A proline sits just past an aspartate and an arginine in a loop of the minor tail protein, offering a nonpolar ring in otherwise polar surroundings. This loop and nearby helices form the target site for an 80-residue minibinder. Nothing here is measured: the structures and the effects on binding all come from a model that predicts protein structure.

Target sequence: MTHPDTDPDNPVNAMNGDEFPLPAVLTVLVGSNDRPFCTLGNLYRILGFLLKDRSVDPDDPDARGIPRAELIDEAIDVCRPWIVKQRPDLAVVAKTRATTDTGILSWIAEQESRFGATVTLAPLPKGGSK

Starting binder: FSEGGVLTELGRNVVDFIVMKYFHYFLGRERLRRMSKEEQDRLYSELSRRVEEIFLSSKSQEEFIRRAKELFREVVRRLN

Folding the sequences together gives this model.
């Protein structure tokens, strides 16, 4: 019997998943080049984990983990639908219209109240898309 | 994103994100490969400081992004 945390057909598996702060997840889902909700370190951590079995590098199909810096936007675009597949409830989150620190922090707290402070995510499957 | 002329935590995140993305986007892999690590670090640090100054002196997010892009385009022209 295959150990549950190694089943590649299970997109969300508690044994092969990891927890990420909701603001990092929101940065991938609805952030932009100029509107992160988390530190760079947290962004690298979530992208590196999600891509541990998948390359987003067109010049290196064997690349794994944190993509080279010029591919970060491509990595975000690849990971976004995967996060939505695992947590379809998060698809309703609209891009914030807040423009101030207080407004953005309040919006983040509102999302944490709605969806929890962390999100458990499994990595993208090898070579698979949707 | 600033308070009393000083970056908040959210402001720092924005500046760091923009510098990282624009440094690699505008300079490009080929040019960066030809630079030593020390040269890259010096330029990165200078651009981080200048992007922060642009952030603190800009009246809107749109102005900040425009000025940050202009800075990196100017840097690339100077390096050519």
């Amino acid at each position: 019997m295959t150990h549950p945390d190694t089943d590649p057909d299970n997109p969300v598996n508690a044994m092969n998943g990891d927890e990420f702060p909701l603001p990092a997840v929101l940065t991938v889902l609805v952030g932009s080049n100029d509107r992160p909700f988390c530190t760079l370190g947290n962004l690298y951590r979530i992208l590196g984990f999600l891509l541990k079995d998948r390359s987003v590098d067109p010049d290196d199909p064997d690349a794994r983990g944190i993509p080279r810096a010029e591919l970060i936007d491509e990595a975000i675009d690849v990971c976004r639908p995967w996060i939505v597949k695992q947590r379809p409830d998060l698809a309703v989150v609209a891009k914030t219209r807040a423009t101030t620190d207080t407004g953005i922090l309040s919006w983040i707290a509102e999302q944490e109240s709605r969806f929890g402070a962390t999100v458990t995510l499994a990595p993208l499957p090898k070579g698979g898309s949707k | 994103f600033s308070e009393g002329g000083v970056l908040t935590e959210l402001g720092r995140n924005v500046v760091d994100f923009i510098v990282m993305k624009y440094f690699h986007y505008f300079l490009g892999r080929e040019r960066l490969r030809r630079m030593s690590k020390e040269e890259q670090d010096r330029l990165y640090s200078e651009l981080s400081r200048r992007v922060e100054e642009i952030f603190l002196s800009s009246k809107s997010q749109e102005e900040f992004i425009r000025r940050a892009k202009e800075l990196f385009r100017e840097v690339v022209r100077r390096l050519n």

The first variant combines K21R and Q61S. Lys21, in the binder's first helix, forms a salt bridge with target Asp73 and a hydrogen bond to target Asn33, while Gln61, in its fourth helix, bonds to the backbone of target Asp34. The pair is predicted to impair binding. The model cannot place this variant reliably, so its contacts are unknown, and this result alone cannot separate the edits.

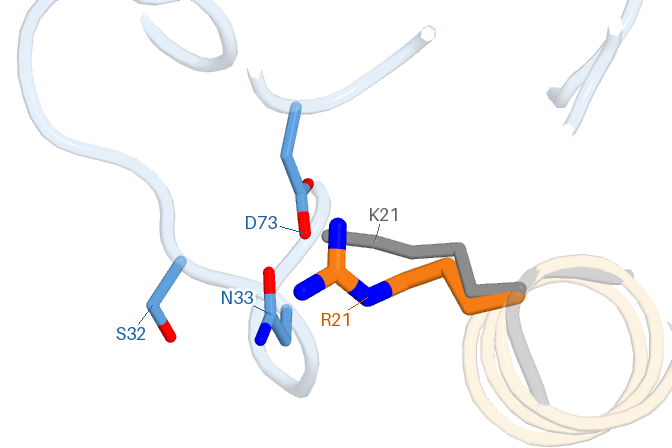
K21R is laid onto the earlier pose, with the old side chain in gray, the new one in orange, and target Ser32, Asn33 and Asp73 in blue. Throughout, dashed lines are the polar contacts of just the one model drawn; the description keeps to bonds found in a majority of the models.

K21R alone replaces the same lysine, the partner of target Asn33 and Asp73. Predicted binding is essentially unchanged, and the edit is not kept. Arginine preserves the hydrogen bond and salt bridge and also reaches target Ile72. Either long, positive side chain seems to serve, which suggests that the preceding loss comes from Q61S or from the combination.

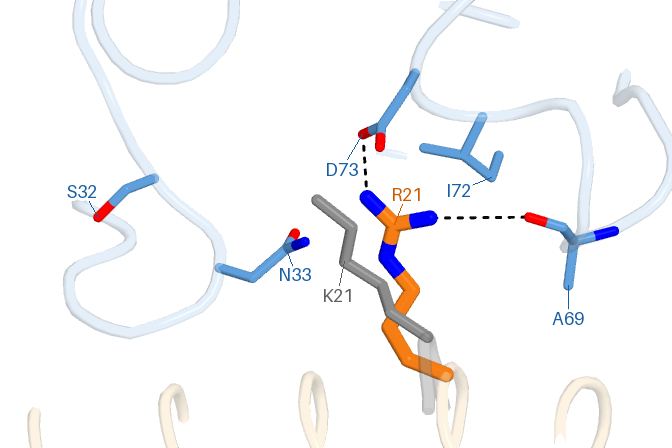
K21R is shown with target Asn33, Ala69, Ile72 and Asp73.

K21T puts a short, neutral side chain in place of the lysine that links target Asn33 and Asp73. Predicted binding is sharply reduced, and no dependable pose emerges. Threonine probably lacks both the reach and the charge that lysine and arginine use to engage the aspartate.

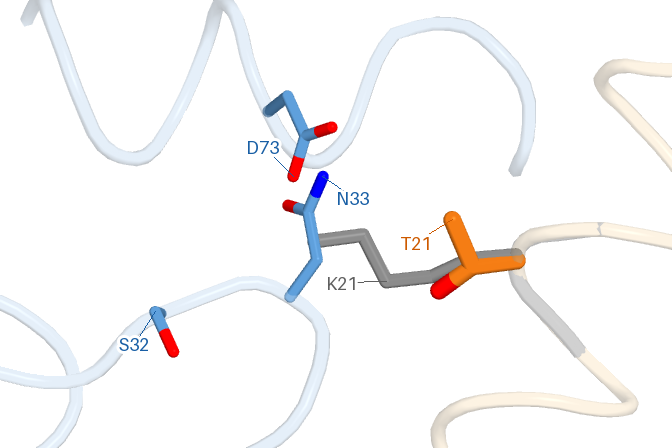
K21T is overlaid on the earlier pose beside target Ser32, Asn33 and Asp73.

M20H changes binder Met20, which lies against target Leu40, Tyr44, Ala69 and Ile72. The edit is predicted to improve binding, and this variant becomes the best design so far. Histidine gives up Ile72 but keeps the other neighbors and hydrogen-bonds to Tyr44. A ring that can both pack and bond plausibly suits a nonpolar patch bordered by a tyrosine hydroxyl.

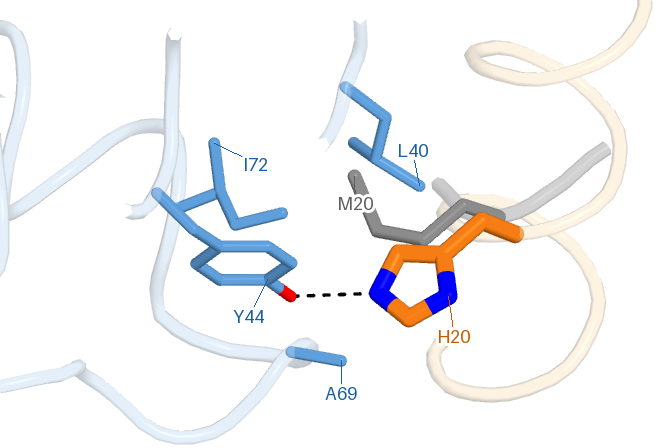
M20H is shown among target Leu40, Tyr44, Ala69 and Ile72.

With binder His20 in place, the next variant pairs R29P with Q61K. Arg29, in the binder's second helix, sits near the like charge of target Arg68, and binder Gln61 now only grazes target Ser32, Asp34 and Arg35. Together the edits are predicted to diminish binding. The new lysine rests on target Asp34 and the proline brushes target Glu70, but binder Asn13, Ile18 and His24 lose contacts. Proline may disturb its helix enough to outweigh any relief from repulsion, though neither edit is tested alone.

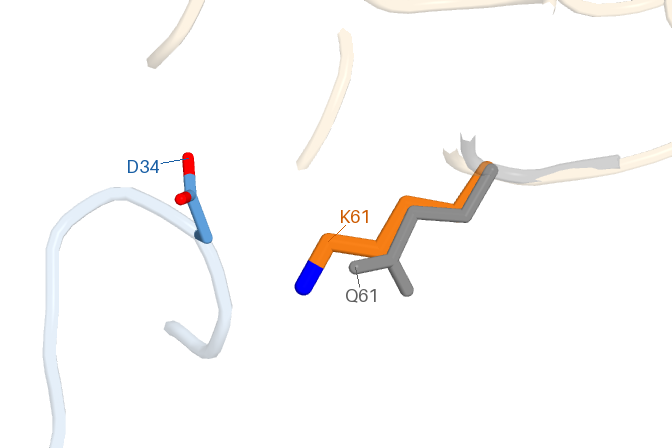
Q61K is shown near target Asp34, with the old binder laid onto the new pose.

F17I alters binder Phe17, whose ring extends from the first helix onto target Pro36 and Leu43. Predicted binding is reduced. Isoleucine still meets Pro36 and picks up target Asn33 and Leu40, but misses Leu43. Nonpolar character alone appears insufficient, perhaps because the shorter, branched side chain cannot fill the same space.

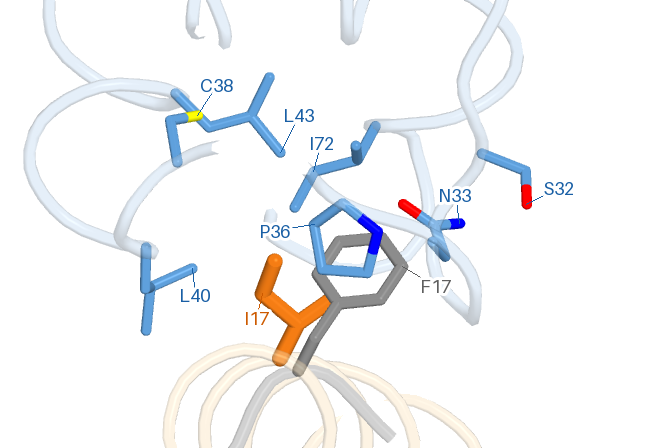
F17I is shown with target Asn33, Pro36, Leu40 and Leu43.

F17H offers a different ring in place of the phenylalanine on target Pro36 and Leu43. This edit is predicted to impair binding severely. Histidine touches target Asn33, Pro36, Thr39 and Leu40, again missing Leu43, and binder Asn13, Ile18 and His20 lose contacts. The likely cost is a smaller side chain that also brings polar atoms into a largely nonpolar spot.

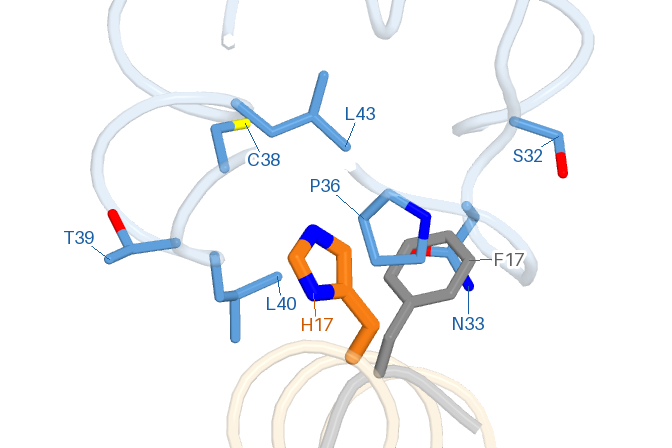
F17H appears beside target Asn33, Pro36, Thr39, Leu40 and Leu43.

Y25K replaces Tyr25, a residue of the binder's first helix with no lasting contact to the target. Predicted binding is greatly improved, and the edit joins M20H in the best design so far. Lysine lies against target Glu70 and hydrogen-bonds to its backbone. With target Asp73 and Glu74 nearby, a positive charge probably complements the whole acidic stretch. Elsewhere, binder Tyr22 gains a hydrogen bond to target Asp34, and binder Gln61 gains one to the backbone of target Asn33.

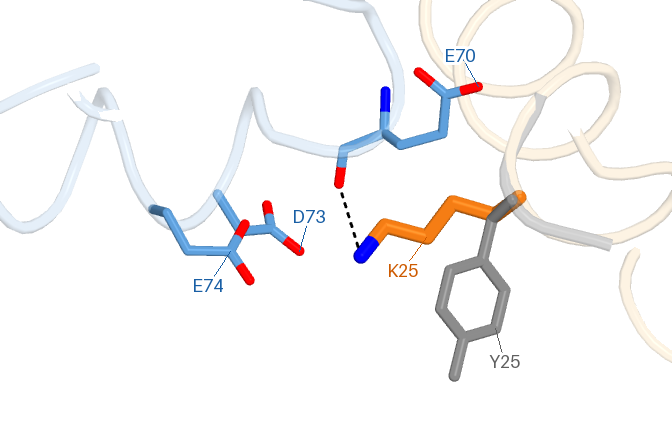
Y25K is shown with target Glu70, Asp73 and Glu74.

I65L changes Ile65 in the binder's fourth helix, which by now only skims target Asn33 and Asp34. The swap is predicted to diminish binding. Leucine settles against Asp34, so the contacts do not explain the loss.

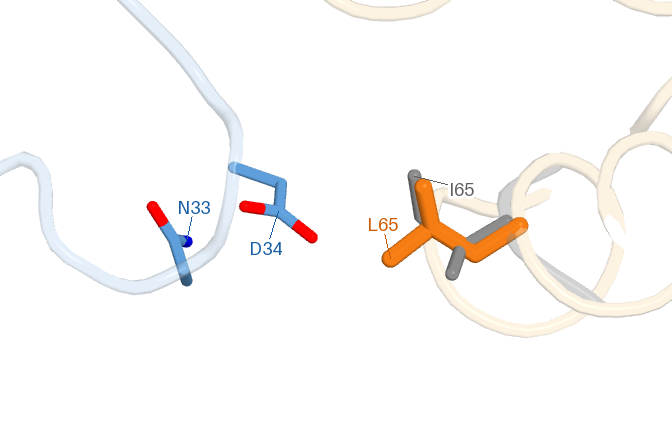
I65L is shown next to target Asn33 and Asp34.

I18L makes the same exchange at binder Ile18, which rests on target Asp34. Predicted binding is reduced here too. Leucine finds no stable partner, and neighboring Phe17 of the binder trades target Asp34 and Ile72 for Asn33. Moving the side chain's branch point may unsettle the first helix against the loop, despite new contacts at the binder's amino terminus.

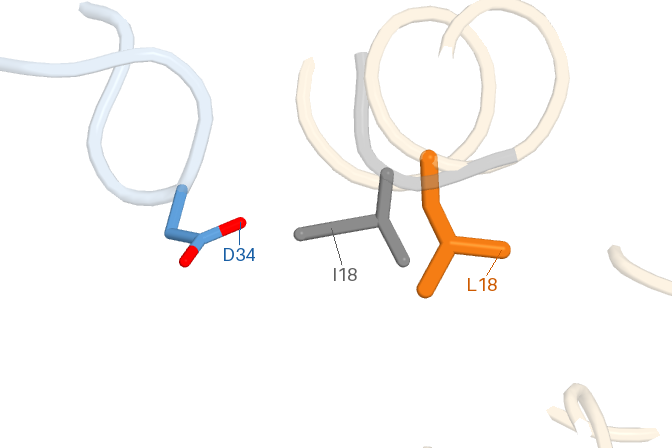
I18L is drawn with target Asp34.

Another variant combines F17R and R29K. In the best design so far, binder Phe17 touches target Asp34, Pro36, Leu43 and Ile72, while binder Arg29 forms a salt bridge with target Asp59 and lies against target Arg68 and Glu70. The combination is predicted to diminish binding greatly, and the model finds no trustworthy placement. Burying a charge at position 17 is a plausible cause, but R29K may contribute.

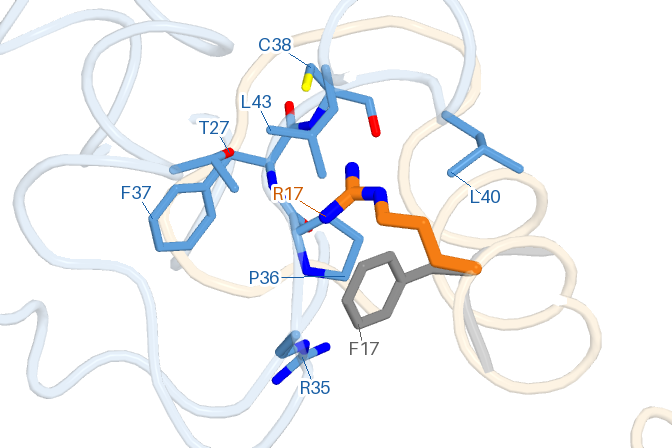
F17R is laid onto the earlier pose near target Arg35, Pro36, Leu40 and Leu43.

F17K, on its own, replaces the ring that contacts target Asp34, Pro36, Leu43 and Ile72. Predicted binding is again much reduced, with no reliable pose. A positive residue here is thus enough to cause a large predicted loss. Taken together, the substitutions suggest that this spot favors a bulky, nonpolar side chain, with isoleucine the least harmful substitute.

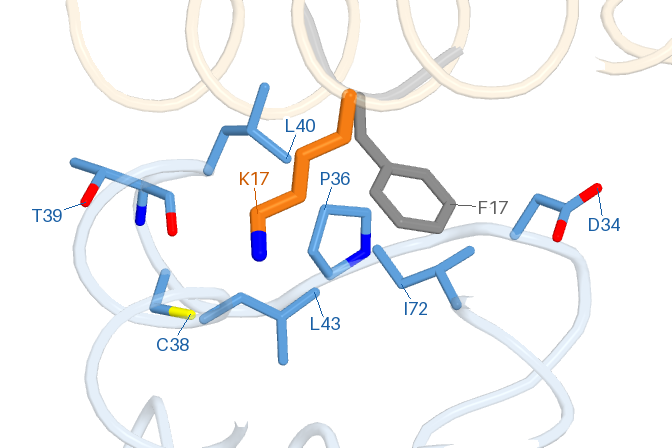
F17K is overlaid on the earlier pose among target Asp34, Pro36, Leu43 and Ile72.

F1L edits the binder's terminal loop, where Phe1 leans on target Arg35. The change is predicted to leave binding about the same and is not carried forward. Leucine makes only glancing contact with target Thr99, and binder Lys25 loses its packing against target Glu70. The terminal ring seems to contribute little.

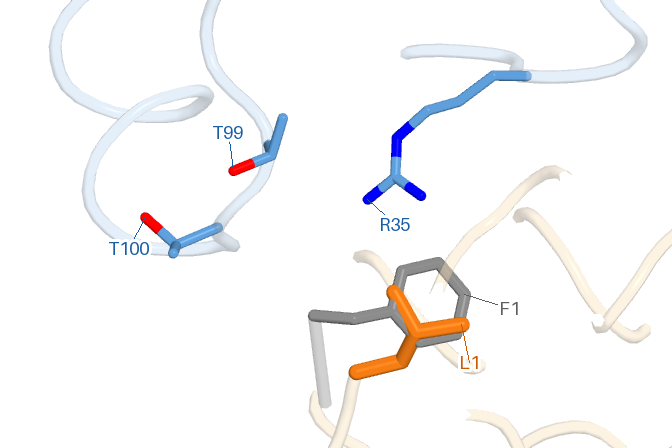
F1L is shown with target Arg35, Thr99 and Thr100.

I18V and F55Y come together in the next variant. Binder Ile18 contacts target Asp34, whereas Phe55, in the binder's third helix, has no consistent partner on the target. The pair is predicted to boost binding, and both edits enter the best design so far. Valine only brushes Asp34, while tyrosine meets target Asp101 and hydrogen-bonds to it. Binder Phe1 also gains a backbone bond to Asp101, and binder Leu10 and Lys21 reach target Phe37 and Asp34, respectively. The added hydroxyl is an appealing explanation, but no variant isolates either edit.

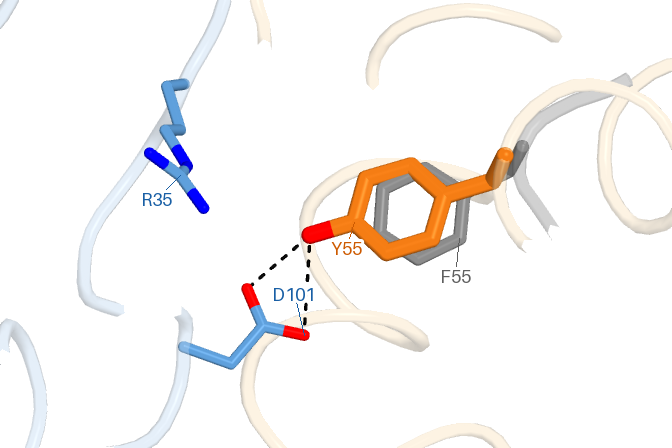
F55Y is shown beside target Arg35 and Asp101.

E3R reverses the charge of binder Glu3, a loop residue hydrogen-bonded to target Thr100 and Thr102. Predicted binding holds roughly steady, so the glutamate stays. Arginine loses both bonds and merely grazes Thr102. Such bonds may be worth little in a mobile loop, where water can take their place.

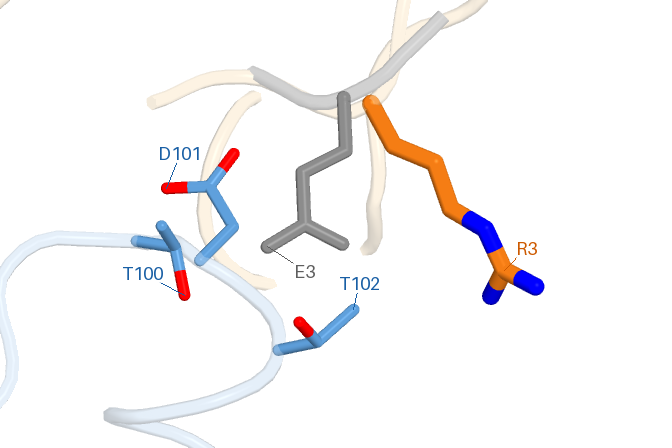
E3R appears with target Thr100, Asp101 and Thr102.

N13S shortens Asn13 of the binder's first helix, which bonds to the backbone of target Cys38 and also touches target Thr39. Predicted binding is little changed, and the edit is not kept. Serine retains only faint contact with the loop, while binder Val14 gains target Pro36 and binder Lys21 gains target Ile72. That packing may offset the missing bond.

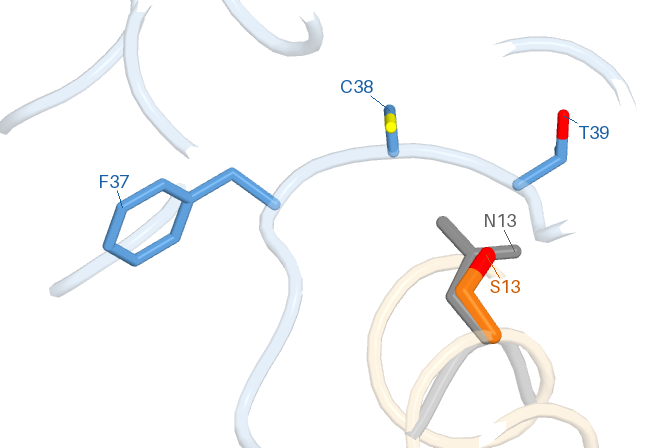
N13S is shown with target Phe37, Cys38 and Thr39.

The best design overall carries I18V, M20H, Y25K and F55Y. Its interface is modelled with confidence, and its predicted binding is greatly improved over the start.

Final binder: FSEGGVLTELGRNVVDFVVHKYFHKFLGRERLRRMSKEEQDRLYSELSRRVEEIYLSSKSQEEFIRRAKELFREVVRRLN

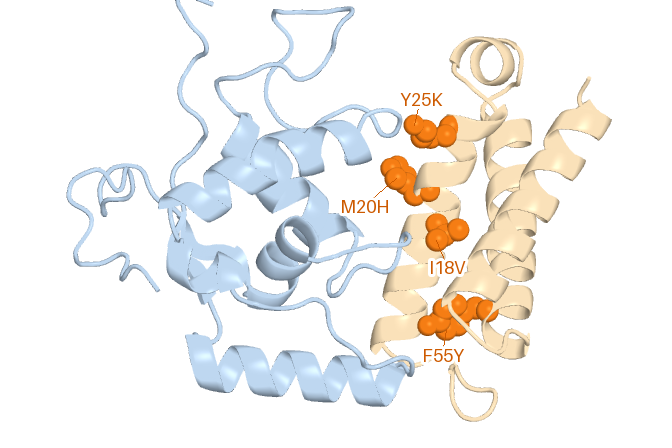
The final complex is shown with the target in pale blue, the binder in pale orange, and the side chains that differ from the start as orange spheres.

The predictions favor a binder whose first helix carries most of the interface. Binder position 17 wants a large, nonpolar ring against target Pro36 and Leu43, and position 20 a side chain that packs while hydrogen-bonding to target Tyr44. Long, positive side chains suit the target's acidic stretch: lysine or arginine at binder position 21 for Asp73, and lysine at 25 for Glu70. Binder Tyr55, bonded to target Asp101, is favored in company with Val18, while binder positions 1, 3 and 13 tolerate the edits tried. The predictions disfavor a smaller, polar or positive residue at binder position 17, a short neutral one at 21, leucine at 18 or 65, and the pairings of K21R with Q61S and R29P with Q61K.